# Mutating a nanobody against a Hypocreales reductase

The target is a reductase from Hypocreales, possibly just one domain of it.

Target sequence: MPRKSTTPSFSEKDIPDLKGYVIIVTGGNSGIGYETSFQLAKRGARVYIGGRSIKRVEDAIDQMNQAHGAKLDIRFLRLDLNDLK

Starting nanobody (both chains are numbered sequentially): QVQLVESGGGLVQAGGSLRLSCAASERSSSIKSVGWFRQAPGKEREFVAAIIIAYGVTDYADSVKGRFTISRDNNKNTISLQMNSLKPEDTAVYYCAAGLLPIISDDSSKWAHWGQGTQVTVSS

Every structure and every effect on binding described here was computed, not measured.

## 1. Positions 103 and 107

After mutating isoleucine 103 to tryptophan and aspartate 107 to lysine, both in the binder's CDR3, the nanobody was predicted to bind much tighter. Ile103 had rested against the target's Tyr21 and Ile23, whereas the tryptophan only grazed Val22. Asp107 had made no lasting contact, but the lysine lay against the target's Tyr21 and hydrogen-bonded to the backbone of Lys19. These contacts may have outweighed a new, unfavorable approach of binder Lys65 to target Arg46, though neither mutation was tested alone. Both were carried forward.

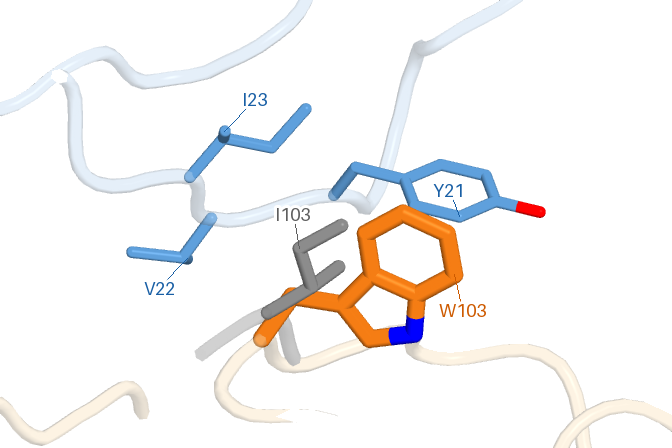
Isoleucine 103 to tryptophan, with the old side chain in gray, the new one in orange and target Tyr21, Val22 and Ile23 in blue. The close-ups each come from a single predicted structure, whose polar contacts are dashed; the text counts only contacts that most of the models share.

## 2. Positions 104 and 107

Following the mutation of isoleucine 104 to leucine and lysine 107 to asparagine, predicted binding was reduced. Like the isoleucine, Leu104 touched the target's Val22 and formed a backbone hydrogen bond with it. The shorter Asn107 lost the lysine's hold on target Lys19 and Tyr21, a plausible cost, although the leucine may also have contributed. Variant 1 remained the best design so far.

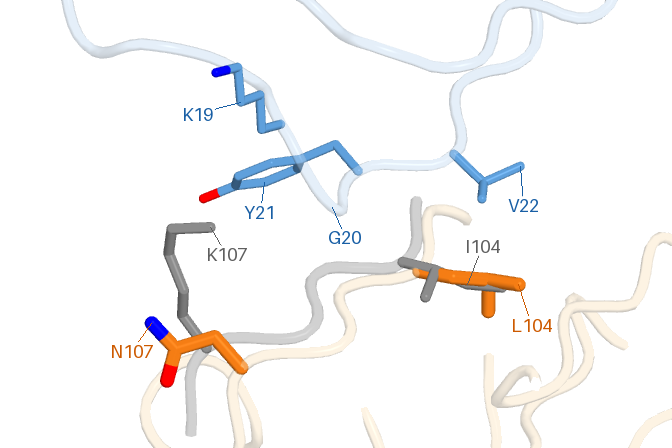
Isoleucine 104 to leucine and lysine 107 to asparagine, beside target Lys19, Gly20, Tyr21 and Val22.

## 3. Positions 55 and 104

Changing tyrosine 55 to tryptophan and isoleucine 104 to tryptophan was predicted to be highly detrimental to binding. Tyr55, in CDR2, had covered a hydrophobic patch formed by the target's Ile24, Leu77 and Leu79. The variant could not be placed reliably, so its contacts were unknown. The bulky rings may have crowded either that patch or target Val22, and both were dropped.

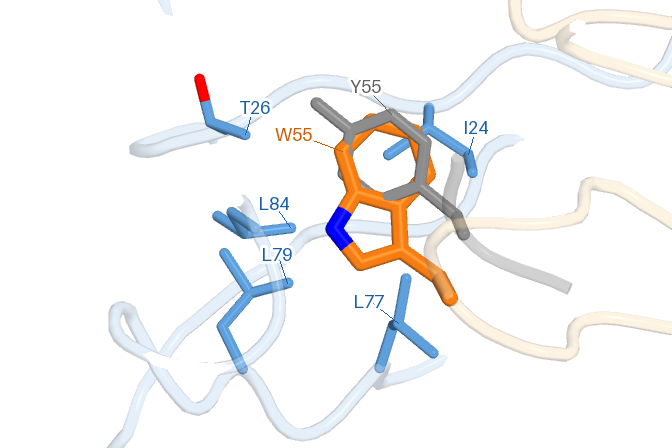
Tyrosine 55 to tryptophan, near target Ile24, Leu77, Leu79 and Leu84.

## 4. Positions 55 and 104

With tyrosine 55 changed to arginine and isoleucine 104 to leucine, the modelled complex seemed far more loosely bound. No dependable binding arrangement emerged. Leu104 had kept its contacts in variant 2, which cast suspicion on the arginine: a charged group is a poor substitute for an aromatic ring on a hydrophobic patch. Neither mutation was kept.

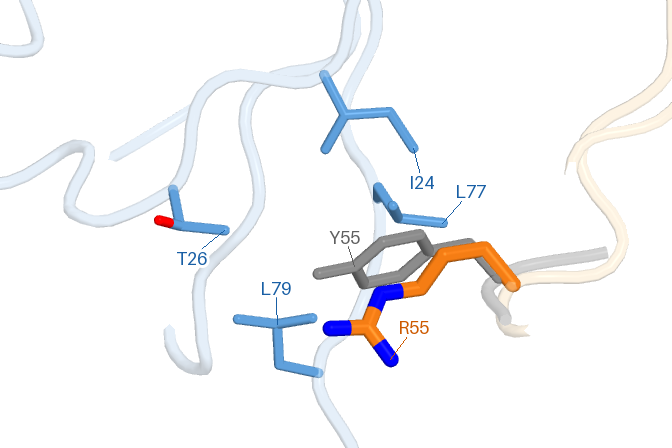
Tyrosine 55 to arginine, laid onto the earlier design's pose near target Ile24, Leu77 and Leu79.

## 5. Positions 104 and 106

After mutating isoleucine 104 to valine and aspartate 106 to leucine, the predicted affinity was much lower. The original residues had bonded backbone to backbone with the target's Val22 and Gly20, respectively. New side chains can disturb such pairing by changing a loop's preferred shape, but the variant's position was too uncertain to confirm this. It was set aside.

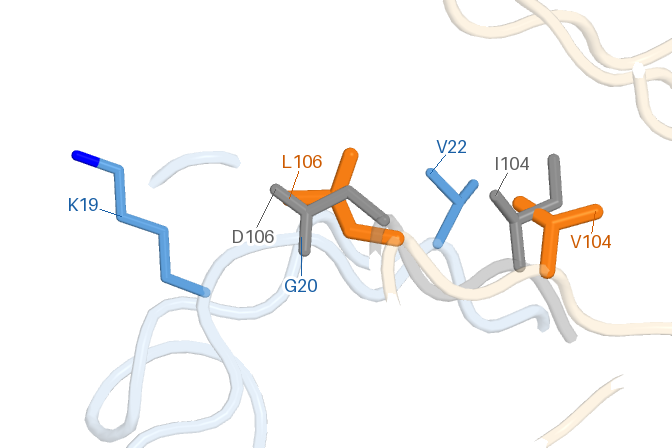
Isoleucine 104 to valine and aspartate 106 to leucine, beside target Lys19, Gly20 and Val22.

## 6. Positions 59 and 104

After changing aspartate 59 to alanine and isoleucine 104 to phenylalanine, the nanobody was expected to bind far more loosely, with no trustworthy pose. Asp59, in CDR2, had touched the target's Val22 and formed a salt bridge with Arg46. Alanine cannot make that bridge, and phenylalanine may have been too large beside Val22. Variant 1 still stood.

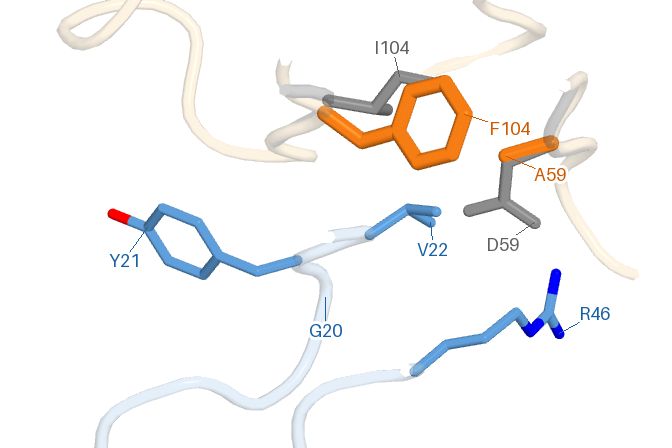
Aspartate 59 to alanine and isoleucine 104 to phenylalanine, laid onto the earlier design's pose near target Val22 and Arg46.

## 7. Positions 102 and 106

Following the mutation of proline 102 to leucine and aspartate 106 to proline, predicted binding was enhanced. Pro102, in CDR3, had made no stable contact, but Leu102 formed a backbone hydrogen bond with the target's Ile24. Unlike proline, leucine has a backbone NH to donate, which may have helped CDR3 pair with this strand. Pro106 gave up the hydrogen bond to target Gly20 but nestled against both Gly20 and Tyr21.

Elsewhere, binder Thr58 gained a backbone hydrogen bond to target Arg46, and binder Ser105 a hydrogen bond to target Tyr21. The binder's Lys65 no longer lay near Arg46, and its Lys107 lost the bond to Lys19. Both mutations were carried forward into the new best design so far.

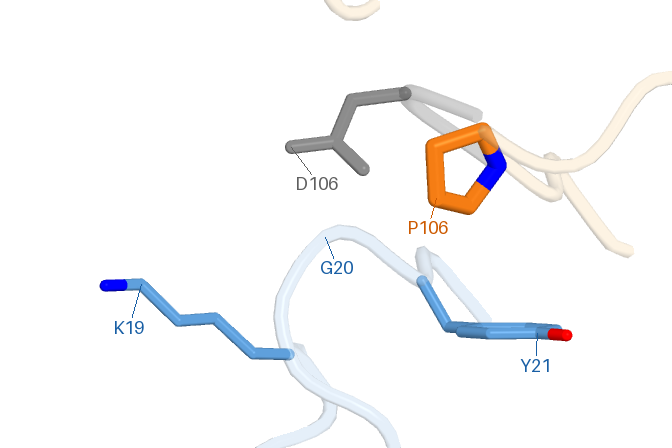
Aspartate 106 to proline, beside target Lys19, Gly20 and Tyr21.

## 8. Positions 104 and 105

Mutating isoleucine 104 to leucine and serine 105 to phenylalanine was predicted to be very harmful to binding. Ser105 had sat against the target's Tyr21 and hydrogen-bonded to it. Phenylalanine lacks the hydroxyl and needs much more room, which may explain why no reliable pose was found, though the leucine could have shared the blame. Both were discarded.

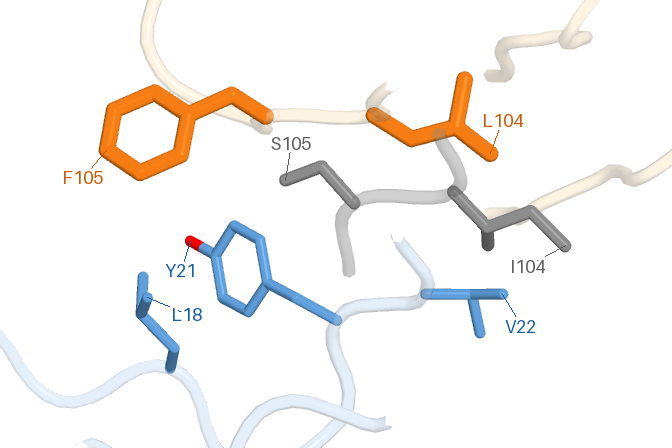
Isoleucine 104 to leucine and serine 105 to phenylalanine, near target Leu18, Tyr21 and Val22.

## 9. Positions 103 and 104

With tryptophan 103 changed to glutamate and isoleucine 104 to alanine, the computed complex seemed much more loosely bound, and its geometry was uncertain. In the best design so far, Trp103 had settled against the target's Tyr21 and Ile23. Putting a charge there while trimming the side chain beside target Val22 probably removed useful hydrophobic contact. The variant was dropped.

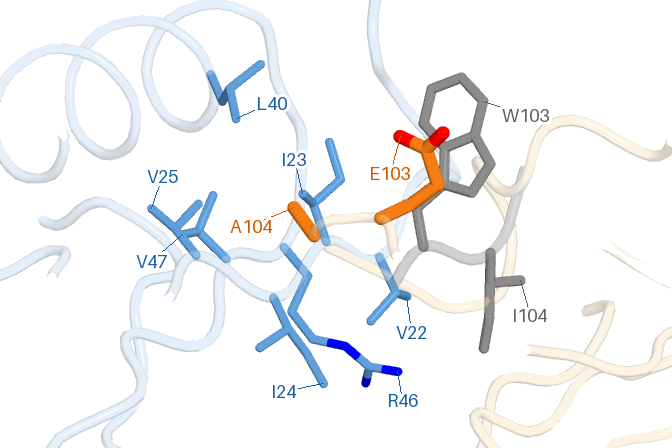
Tryptophan 103 to glutamate and isoleucine 104 to alanine, laid onto the earlier design's pose near target Val22, Ile23 and Ile24.

## 10. Positions 104 and 105

After mutating isoleucine 104 to leucine and serine 105 to glutamine, the predicted affinity was far lower. Yet Leu104 retained its interactions with the target's Val22, and Gln105 still touched and hydrogen-bonded to Tyr21. The contacts did not explain the loss, and variant 7 stayed ahead.

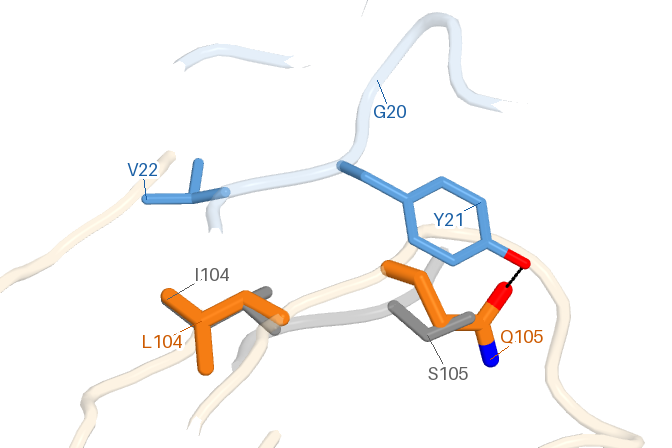
Isoleucine 104 to leucine and serine 105 to glutamine, beside target Gly20, Tyr21 and Val22.

## 11. Positions 57 and 110

After changing valine 57 to asparagine and lysine 110 to phenylalanine, the nanobody was predicted to bind much more loosely and could not be positioned with confidence. Val57, in CDR2, had sat against the target's Ile24, Tyr48 and Leu77, while Lys110, in CDR3, had only brushed Tyr21. A polar amide on that largely nonpolar surface seemed the likelier problem. Neither mutation was retained.

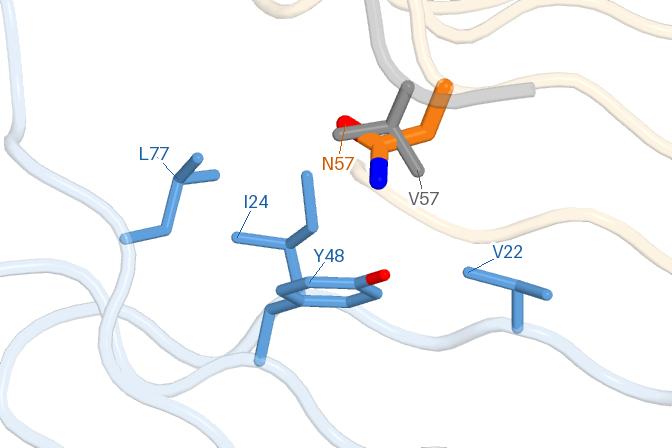
Valine 57 to asparagine, near target Val22, Ile24, Tyr48 and Leu77.

## 12. Positions 57 and 59

Following the mutation of valine 57 to arginine and aspartate 59 to isoleucine, predicted binding was sharply reduced. No credible pose emerged. The pair replaced a hydrophobic contact with a long, positive side chain and removed the salt-bridge partner of the target's Arg46. Either could have been costly, and both were rejected.

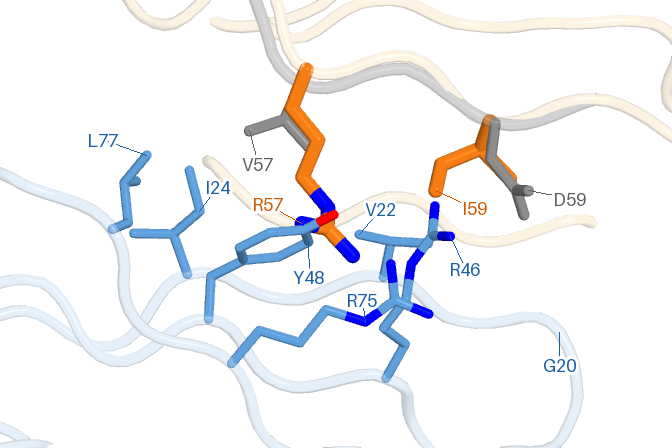
Valine 57 to arginine and aspartate 59 to isoleucine, laid onto the earlier design's pose near target Ile24, Arg46, Tyr48 and Leu77.

## 13. Positions 57 and 104

Changing valine 57 to aspartate and isoleucine 104 to leucine was expected to be strongly detrimental to binding, and again left the pose unresolved. Neutral polar, positive and negative residues at binder position 57 had now all accompanied large losses. This suggested a need for a hydrophobic side chain there, although each had come with another mutation. Variant 7 was kept.

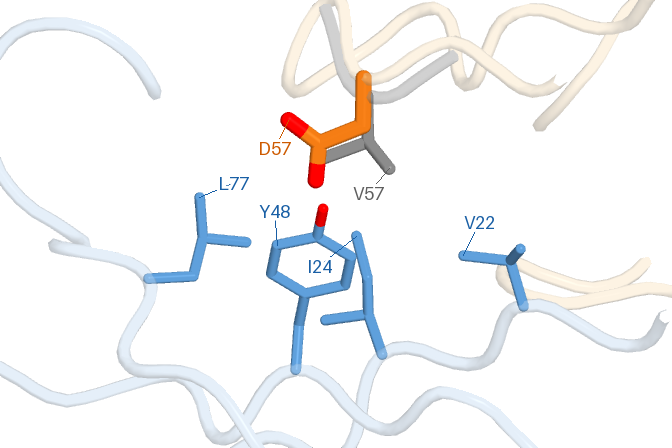
Valine 57 to aspartate, laid onto the earlier design's pose near target Ile24, Tyr48 and Leu77.

## 14. Positions 59 and 102

With aspartate 59 changed to glycine and leucine 102 to tryptophan, the modelled complex seemed more loosely bound. Trp102 preserved the backbone hydrogen bond to the target's Ile24. Gly59 scarcely reached target Val22 and Arg46, so the missing salt bridge was the most visible explanation. The variant was not pursued.

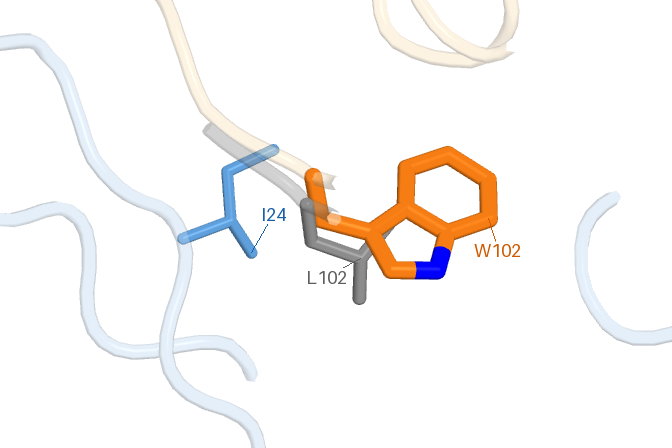
Leucine 102 to tryptophan, beside target Ile24.

## 15. Positions 102 and 103

After mutating leucine 102 to isoleucine and tryptophan 103 to leucine, the predicted affinity was about the same. Ile102 lost the backbone bond and only skimmed the target's Ile24, while Leu103 touched Ile23 but no longer Tyr21. Binder Asp59 gained close contact with target Arg46, perhaps offsetting those losses. Variant 7 remained the best design so far.

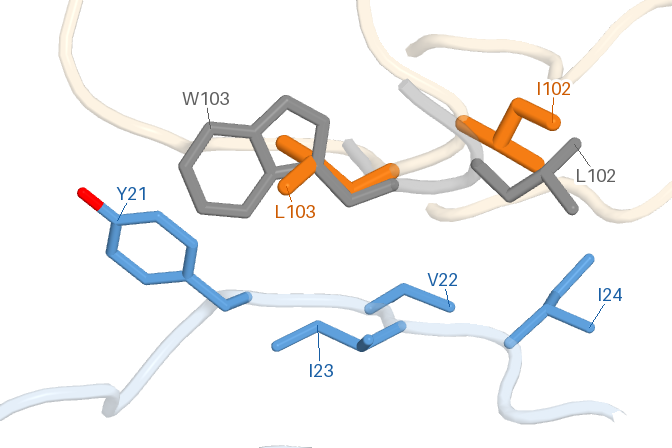
Leucine 102 to isoleucine and tryptophan 103 to leucine, beside target Tyr21, Val22, Ile23 and Ile24.

## 16. Positions 58 and 102

After changing threonine 58 to tyrosine and leucine 102 to phenylalanine, the nanobody was predicted to bind roughly as before. Tyr58, in CDR2, kept the backbone hydrogen bond to the target's Arg46, and Phe102 kept the one to Ile24. Both positions engaged the target through backbone bonds, which may be why larger side chains mattered little here. Neither mutation was adopted.

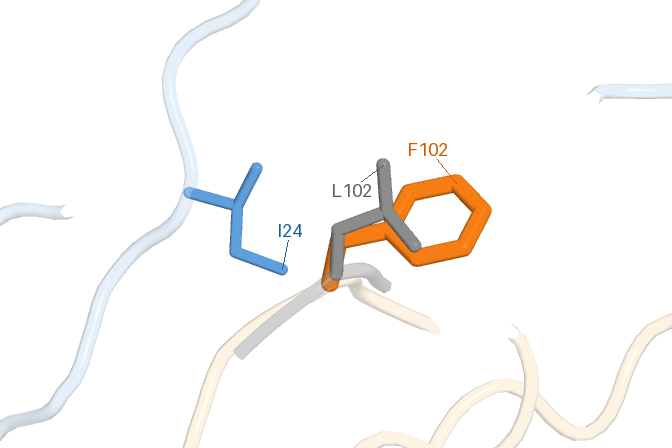
Leucine 102 to phenylalanine, beside target Ile24.

## 17. Positions 54 and 103

Following the mutation of alanine 54 to glycine and tryptophan 103 to isoleucine, predicted binding was enhanced. Ala54, in CDR2, had made no persistent contact, and the glycine only lightly touched Asp83 on a target helix. Ile103, the starting residue restored, met the target's Tyr21 and Ile23 as the tryptophan had. Binder Leu102 now also rested against target Ile24. A slimmer neighbor or a more flexible CDR2 may have allowed a closer fit. Both mutations were carried forward.

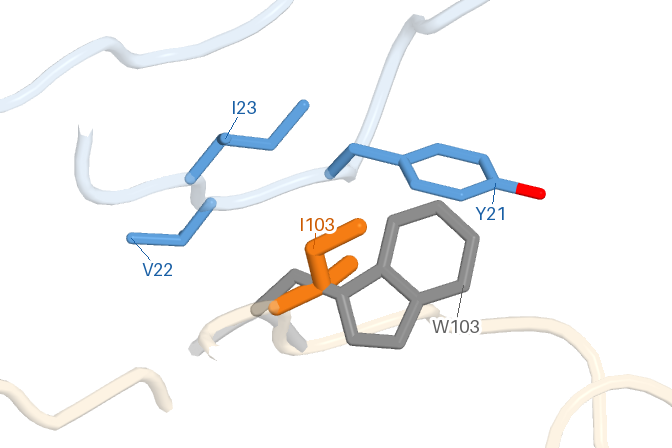
Tryptophan 103 to isoleucine, beside target Tyr21, Val22 and Ile23.

## 18. Positions 102 and 106

Mutating leucine 102 to phenylalanine and proline 106 to phenylalanine was predicted to be highly unfavorable for binding. Phe102 kept the backbone bond to the target's Ile24 but lost the leucine's snug contact with it. Phe106 still lay against target Gly20 and Tyr21. Since Phe102 had been tolerated in variant 16, losing proline's rigidity may have mattered too. Variant 17 stayed ahead.

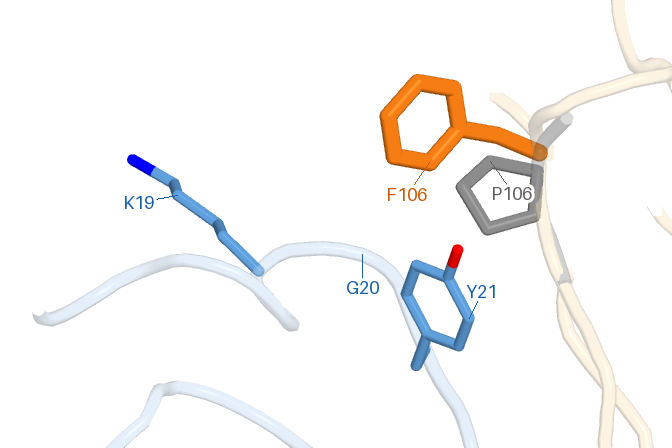
Proline 106 to phenylalanine, beside target Lys19, Gly20 and Tyr21.

## 19. Positions 102 and 103

With leucine 102 changed to tyrosine and isoleucine 103 to tyrosine, the computed complex seemed more loosely bound. Tyr103 maintained contact with the target's Tyr21 and Ile23, but Tyr102 lost the backbone bond and merely grazed Ile23 and Ile24. Adjacent rings may have fitted poorly along this strand, and both were dropped.

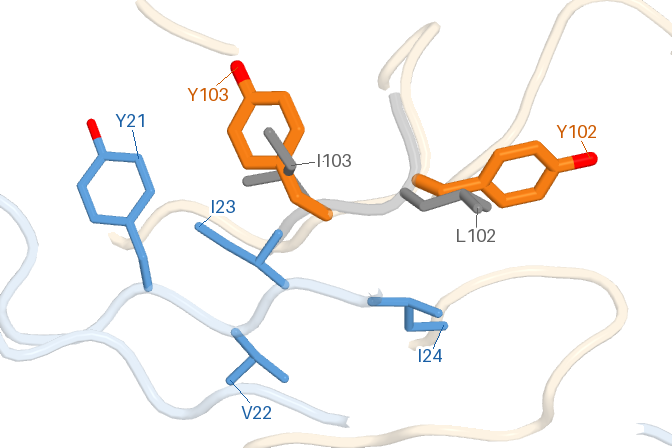
Leucine 102 to tyrosine and isoleucine 103 to tyrosine, beside target Tyr21, Val22, Ile23 and Ile24.

## The best design and what the target wants

Variant 17 was the best overall, with a confidently modelled interface and much stronger predicted binding than the start. Its net mutations were alanine 54 to glycine, proline 102 to leucine, aspartate 106 to proline and aspartate 107 to lysine.

Final sequence: QVQLVESGGGLVQAGGSLRLSCAASERSSSIKSVGWFRQAPGKEREFVAAIIIGYGVTDYADSVKGRFTISRDNNKNTISLQMNSLKPEDTAVYYCAAGLLLIISPKSSKWAHWGQGTQVTVSS

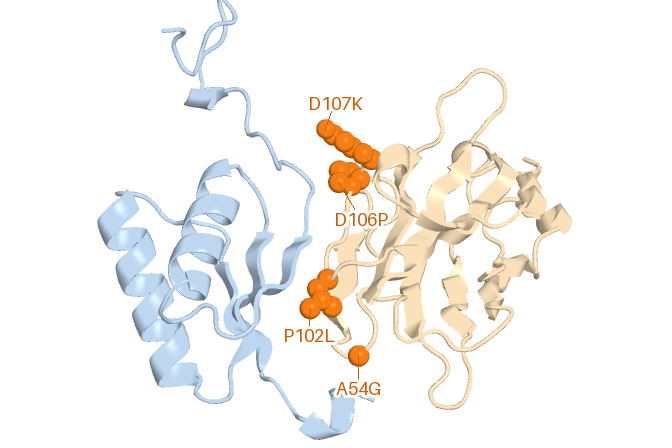
The final complex, with the target in pale blue, the binder in pale orange and side chains that differ from the start as orange spheres.

The predictions favored a CDR3 that ran along the target's strand from Val22 to Ile24. Binder Leu102 and Ile104 supplied backbone hydrogen bonds and aliphatic contact, with hydrophobic Ile103 against target Tyr21 and Ile23. At the target's Gly20 and Tyr21 loop, they favored a small, hydrogen-bonding Ser105 and a rigid Pro106. Binder Lys107 was retained but made no steady contact in the final model.

In CDR2, the predictions favored nonpolar or aromatic cover from Ile52, Tyr55 and Val57 over the target's Ile24, Tyr48, Leu77, Leu79 and Leu84, with acidic Asp59 facing target Arg46.

They disfavored polar or charged residues at binder position 57, tryptophan or arginine at 55, larger side chains at 105, and removal of Asp59. Every variant that replaced Ile104 fared worse, even with leucine or valine. Because all mutations came in pairs, these preferences remain inferences rather than isolated effects.